Tuning a nanobody against a MoaD/ThiS family protein

The target was a MoaD/ThiS family protein from Myxococcia, or possibly one domain of it: MCWQTWRTILKVKASFFGPIKRPWPEQSRQLEVGEGCTVEQLLSGLGYSPQDMRRVAVVRNGKRASLGTGLEEGDDLRFVLLAGGG

The starting binder was this nanobody: EVQLVESGGGLVQTGGSLRLSCTASGSTSDILFMGWYRQVPGTQYELVAGIWDDGDIRYEDSVKGRFTISRDNAKNTLYLQMNSLKPEDTGMYYCAGVLLRTLEHSWGQGTQVTVSS

In silico complex, binder last:
Amino acid sequence: MCWQTWRTILKVKASFFGPIKRPWPEQSRQLEVGEGCTVEQLLSGLGYSPQDMRRVAVVRNGKRASLGTGLEEGDDLRFVLLAGGG
Amino acid sequence: EVQLVESGGGLVQTGGSLRLSCTASGSTSDILFMGWYRQVPGTQYELVAGIWDDGDIRYEDSVKGRFTISRDNAKNTLYLQMNSLKPEDTGMYYCAGVLLRTLEHSWGQGTQVTVSS
Repeated sequence: MCWQTWRTILKVKASFFGPIKRPWPEQSRQLEVGEGCTVEQLLSGLGYSPQDMRRVAVVRNGKRASLGTGLEEGDDLRFVLLAGGG
Repeated sequence: EVQLVESGGGLVQTGGSLRLSCTASGSTSDILFMGWYRQVPGTQYELVAGIWDDGDIRYEDSVKGRFTISRDNAKNTLYLQMNSLKPEDTGMYYCAGVLLRTLEHSWGQGTQVTVSS
């Protein structure tokens, strides 16, 4: 699982843009996740539902990424809300 | 910086059709996502249809099968073909874009669509 530590730990940076509800007050935070973790699994562990995820764009290292994208050490992940009832 | 200009709104009867256009200008080379949003009176904007830079398309359930989004990359123009219009489709329609670099929405001024009984 993404948040369990019995696998190799990766350090990634997660930043949130636009009117998305953030998991913390600050825009960006470095996270430690297990090797083999996907973007979807990271967001799930941060409390985002599948419904929330359908309304989010993911940019990994300056390029669009999918929710199924596997994370790597040093990844710069940026999330932006595309739609919402807000 | 990106500027968006909508056109194509108007008054039509139930069952009618309209085609909306949105032309993007300025720094358009890295548009990640473009979409049509509509404002339900007294509420927030809802995404009606959107298209990603790779051509992937999303529709709101209530418009599937009636609306078609498309994009002409050479003209930087987004289209929304609206068929089988219903009175509940009435609203102000906005074009919006998200640039890869900024990840902020840029909004057009909107075009009114009114569907009469």

The site on the target had a hydrophobic stretch of strand residues, including Phe17, Ala57, Val59 and Val80, followed by a loop carrying Leu82, Ala83 and Gly84. It also held plenty of positive charge, from Arg54 and Arg55 in a helix, Arg64 in a loop and Arg78 in a strand. Numbering here runs sequentially along each chain and follows no antibody scheme.

At the start, the nanobody's first binding loop, CDR1, set Phe33 against the target's Leu82. CDR2 reached the target's Ala57 and Arg64, CDR3 laid leucines across the strands, and framework residues met the target's tail. Each step below changed the parent, meaning the best design up to that point. All structures and outcomes were computed, and none was measured.

The first step was L103F, and its predicted effect was a looser hold on the target. In CDR3, Leu103 had rested against the target's Phe17, Arg78 and Val80. With phenylalanine there, no reliable pose emerged, so there were no new contacts to compare. A rigid ring may have been too bulky for the spot. The starting design remained the parent.

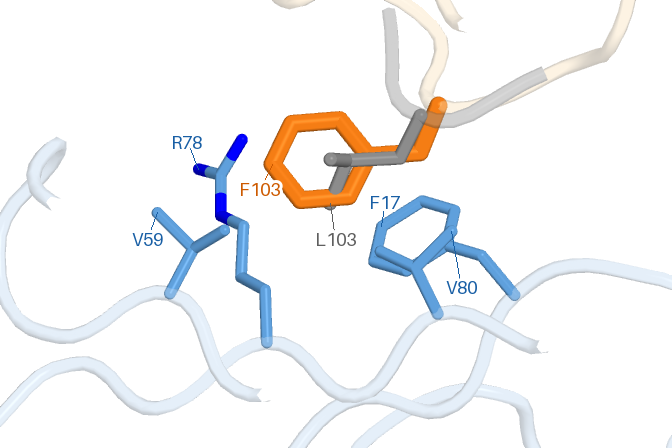
L103F, with the old side chain in gray, the new one in orange, and the target's Phe17, Val59, Arg78 and Val80 in blue. Each close-up shows one of several predicted models, with close polar atoms joined by dashes; the text follows the consensus of the predictions, so the two can differ.

With W52Y, the complex was predicted to be more stable. The CDR2 tryptophan had touched the target's Ala57, Arg64 and Leu82, while tyrosine kept Ala57 and Arg64. Those contacts alone did not explain the gain, though a smaller ring with a polar tip may have sat more comfortably beside the arginine. The change was kept.

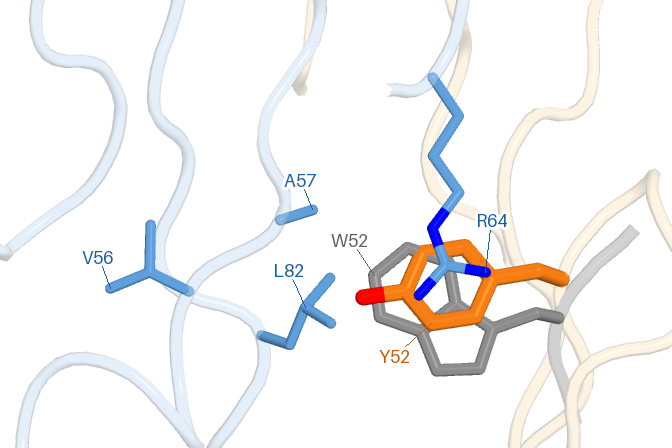
W52Y beside the target's Val56, Ala57, Arg64 and Leu82.

When R58Y was introduced, predicted binding improved greatly. In the parent, Arg58 of CDR2 lay near the target's Arg64, positive against positive. Tyrosine instead leaned on the target's Arg54 and Arg55 and formed a hydrogen bond to Arg55. The binder's Leu47 also reached the target's Leu82, and the backbone of its Tyr59 bonded to the target's Arg54. The likely benefit was trading repulsion for a neutral ring that could lie along arginine side chains. This became the parent.

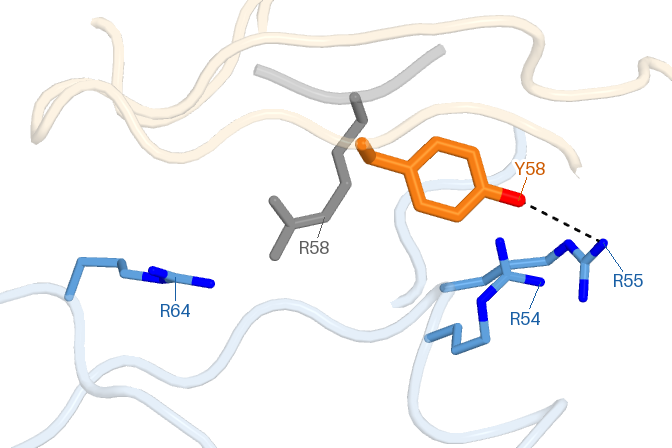
R58Y with the target's Arg54, Arg55 and Arg64.

Next came L100S, and the modelled hold was much looser. Leu100 in CDR3 had covered the target's Val59, whereas serine made no lasting contact, probably being too short and polar for that surface. Elsewhere, the binder's Tyr37 let go of the target's Ala83, and its His105 lost both packing and a backbone hydrogen bond with the target's Leu82. Leucine stayed.

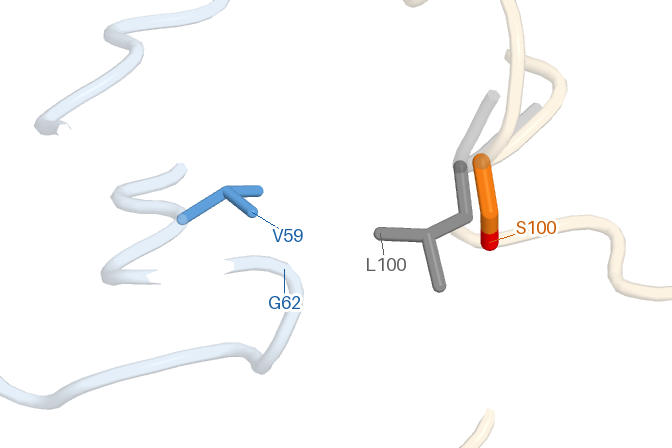
L100S near the target's Val59 and Gly62.

Given D53N, the complex was expected to be about as stable as before. Asp53 in CDR2 had formed a salt bridge with the target's Arg64 in the starting design, but in this parent it only grazed that residue, as did asparagine. Its charge apparently contributed little by then. The parent was unchanged.

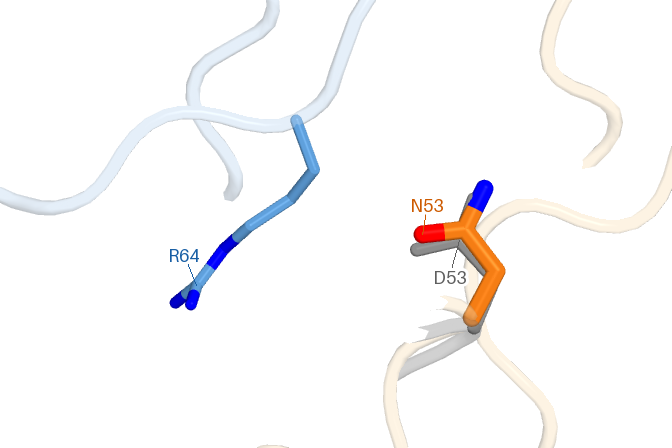
D53N and the target's Arg64.

Introducing V98I/E104K into CDR3 improved predicted binding. Val98 had only brushed the target's Val80 and Leu82, while the larger isoleucine settled against Leu82. Position 104 had no stable contact as either glutamate or lysine, and the binder's His105 moved its packing from the target's Leu82 to Gly84. Better filling around Leu82 was a plausible cause, but neither change was tried alone, so neither could take the credit. Both were carried forward.

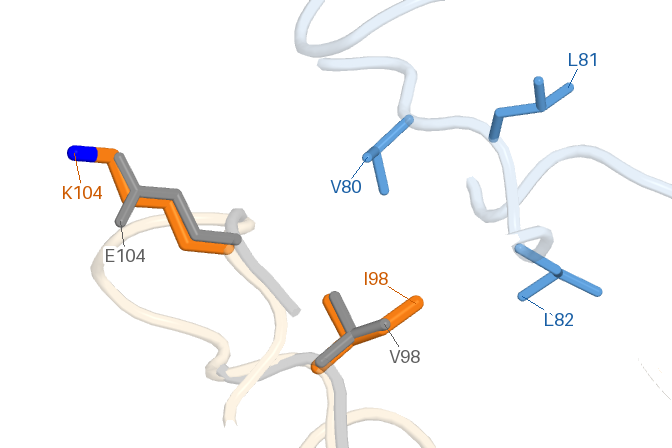
V98I/E104K with the target's Val80, Leu81 and Leu82.

The next change, Y52I, left the predicted hold far looser. In this parent, Tyr52 spanned the target's Ala57, Arg64 and Leu82. Isoleucine reached only Leu82, and the binder shifted its pose. Its Asp56 lost packing and a salt bridge with the target's Arg64, and its Leu32 left the target's Val59, although Asp53 regained a bridge to Arg64. A flat ring at 52 seemed to support the surrounding contacts in a way that a branched chain could not. Tyrosine was retained.

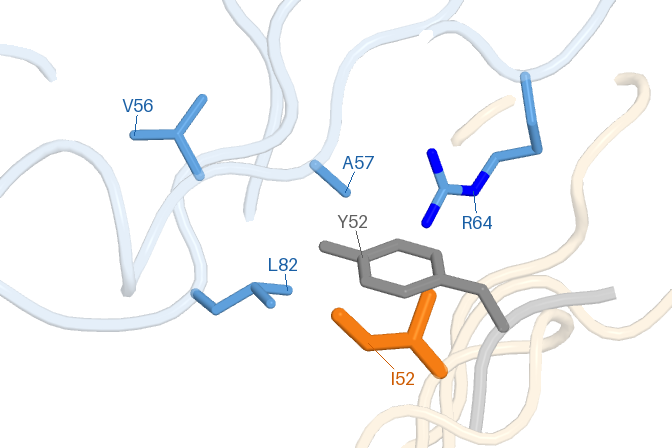
Y52I among the target's Val56, Ala57, Arg64 and Leu82.

With H105T, the modelled complex was less stable. His105 in CDR3 had made a hydrogen bond to the backbone of the target's Leu82 and rested on Gly84. Threonine found no steady partner, and the binder's Tyr52 also slipped off Leu82. Threonine can form hydrogen bonds, but it presumably lacked the reach here. The change was dropped.

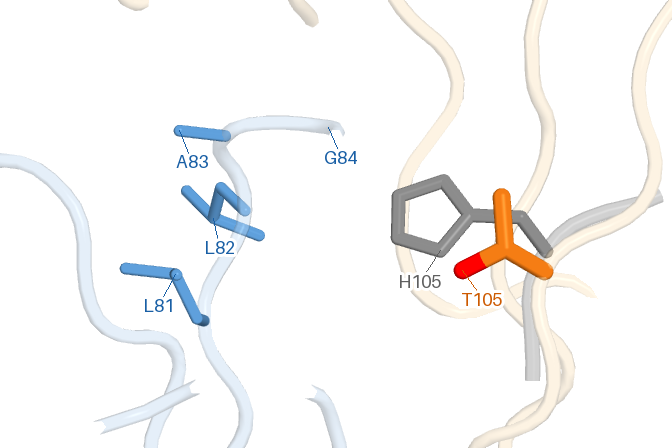
H105T alongside the target's Leu81, Leu82, Ala83 and Gly84.

When F33V went into CDR1, predicted binding weakened sharply. Both side chains touched the target's Leu82. Elsewhere, the binder's His105 lost the target's Gly84, its Ile98 gained Val80, and its Lys64 was no longer close to the similarly charged Arg54 of the target. These mixed shifts did not account for so large a drop, though valine may simply have buried less of Leu82. Phe33 stayed.

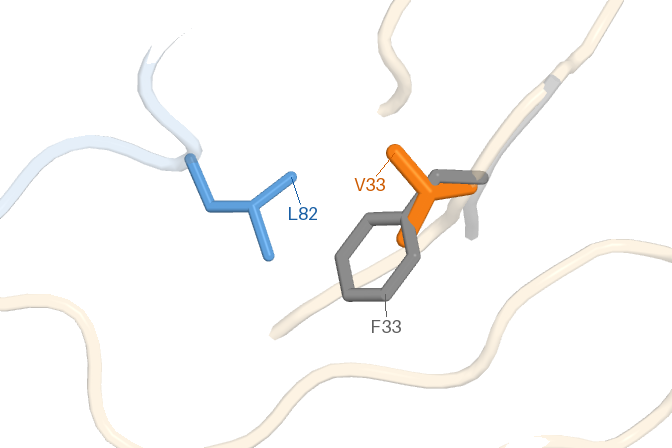
F33V next to the target's Leu82.

The CDR2 pair D54S/Y58F gave a much looser computed hold. Serine replaced the salt bridge between the binder's Asp54 and the target's Arg64 with a hydrogen bond. Tyr58, which by now lay against the target's Arg54 and Leu82, gave way to a phenylalanine against Arg55. The binder's Leu32 and Asp56 also lost their packing on the target's Val59 and Arg64, respectively. The missing charge, the missing hydroxyl or both could have been responsible, and neither change was kept.

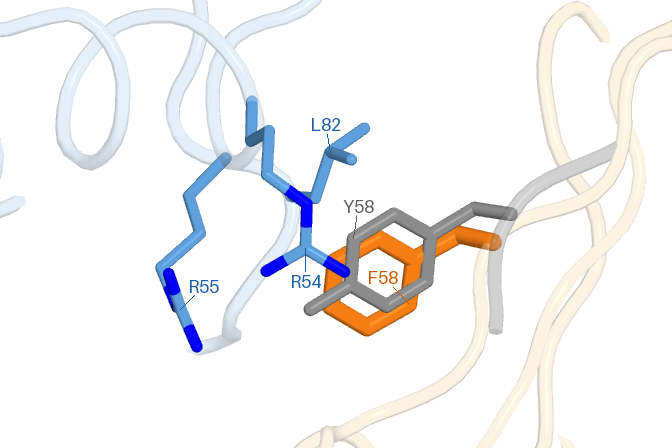
Y58F with the target's Arg54, Arg55 and Leu82.

Once the binder acquired L100Q, the complex was predicted to be less stable. Leucine had contacted the target's Val59 and Gly62, and glutamine exchanged that packing for a hydrogen bond to the Gly62 backbone. Together with the serine result, this suggested that covering Val59 was worth more than a polar contact. The parent stood.

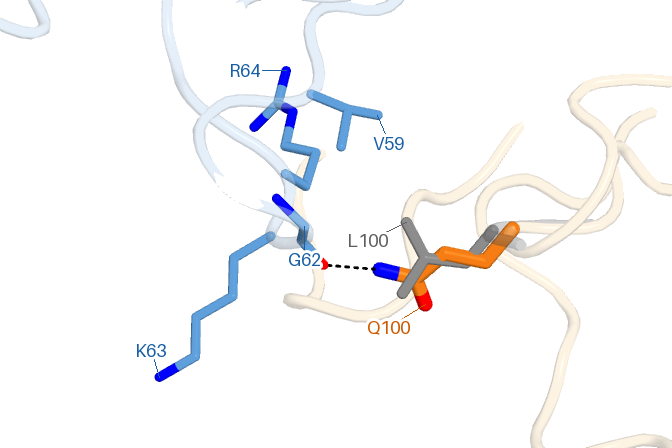
L100Q beside the target's Val59, Gly62, Lys63 and Arg64.

Introducing H105W weakened predicted binding. Tryptophan lay against the target's Leu82 but lacked histidine's backbone hydrogen bond and its contact with Gly84, and the binder's Ile98 lost touch with Leu82. The larger ring may have displaced a useful neighbor while giving up a well-placed bond. Histidine was retained.

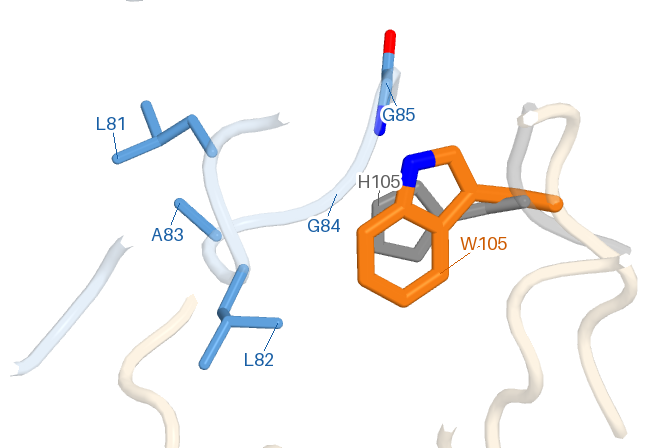
H105W along the target's segment from Leu81 to Gly85.

For L103A, the computed result was a looser hold. Alanine still touched the target's Phe17 and Val80 but no longer reached Arg78. The binder's Ile98 picked up Val80, and the backbone of its Arg101 bonded to the target's Arg78, yet these gains apparently did not replace leucine's nonpolar bulk. The change was set aside.

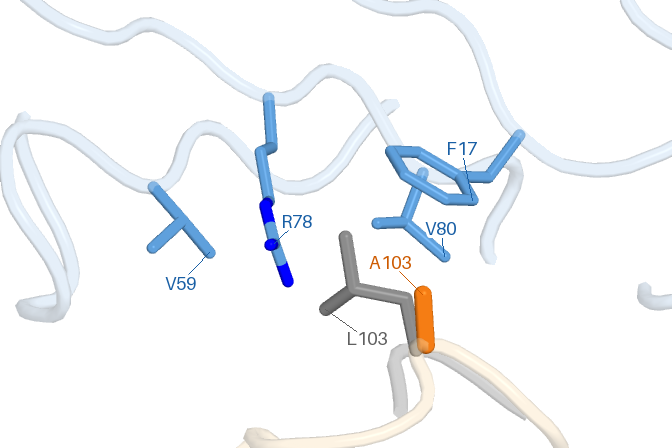
L103A with the target's Phe17, Val59, Arg78 and Val80.

With L103V/H105F, the predicted complex was far less stable. Valine, like alanine, kept the target's Phe17 and Val80 and lost Arg78. Phenylalanine at 105 could not make histidine's hydrogen bond and sat on the target's Pro19 and Val80 instead. The same gains at the binder's Ile98 and Arg101 appeared, but Tyr52 and Ile98 left the target's Leu82, and Leu32 left Val59. The cost could not be divided between the changes, and both were discarded.

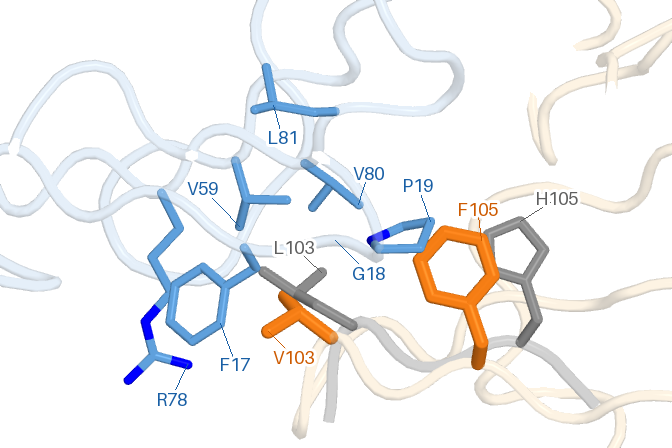
L103V/H105F among target residues including Phe17, Pro19, Arg78 and Val80.

When Y52F was introduced, binding was predicted to weaken. Phenylalanine touched the target's Ala57, Arg64 and Leu82 just as tyrosine had, but the binder's Tyr58 and Tyr59 lost their contacts with the target's Arg54. Since only a hydroxyl had been removed, that group may have helped position CDR2, although it showed no hydrogen bond of its own to the target. The parent kept its tyrosine.

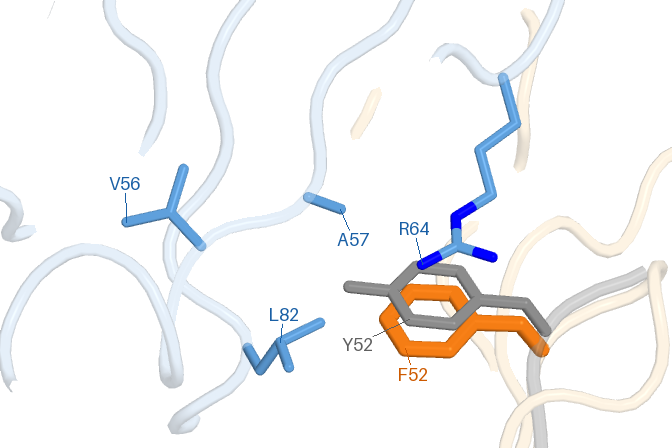
Y52F near the target's Val56, Ala57, Arg64 and Leu82.

The change D56Y made the modelled hold much looser. Asp56 in CDR2 had both nestled against the target's Arg64 and formed a salt bridge with it. Tyrosine preserved the packing alone, which pointed to the negative charge as the important feature. Aspartate stayed.

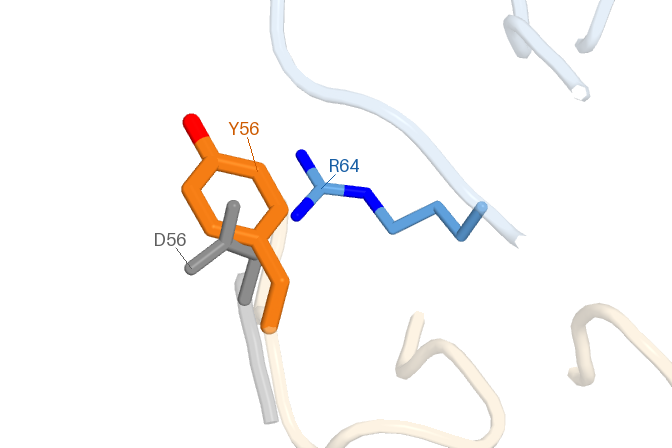
D56Y beside the target's Arg64.

The best design overall carried W52Y/R58Y/V98I/E104K. It was predicted to bind far better than the start, and its interface was modelled with confidence.

Its sequence was: EVQLVESGGGLVQTGGSLRLSCTASGSTSDILFMGWYRQVPGTQYELVAGIYDDGDIYYEDSVKGRFTISRDNAKNTLYLQMNSLKPEDTGMYYCAGILLRTLKHSWGQGTQVTVSS

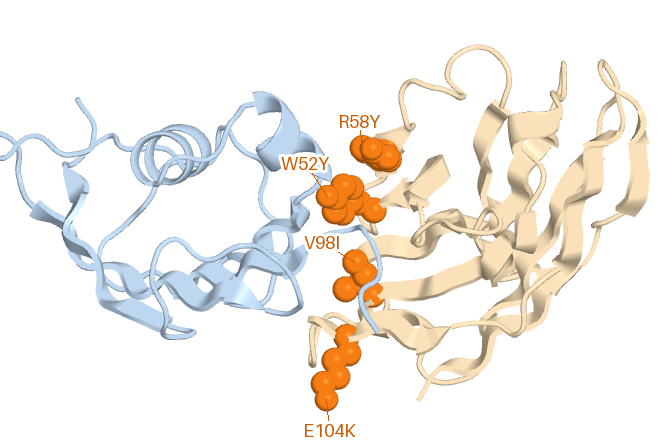
The whole final complex, with the target in pale blue, the binder in pale orange and the side chains that differ from the start as orange spheres.

The predictions favored a binder that surrounded the target's Leu82 with substantial side chains, here Phe33, Tyr37, Leu47, Tyr52, Tyr58 and Ile98, the last tested only alongside Lys104. The backbone of Leu82 took hydrogen bonds from the binder's Tyr37 and His105, and histidine did better than either threonine or tryptophan. Over the target's strands, leucine was preferred at binder positions 100 and 103, covering Val59 and the patch around Phe17 and Val80.

Toward the target's arginines, the predictions favored tyrosines at binder positions 52 and 58 and negative charge facing Arg64, most clearly at Asp56 and possibly at Asp54, while the charge on Asp53 was dispensable. The things to avoid were an arginine at 58, a polar residue at 100, a ring or a shortened side chain at 103, and the loss of the aromatic ring at 33 or 52.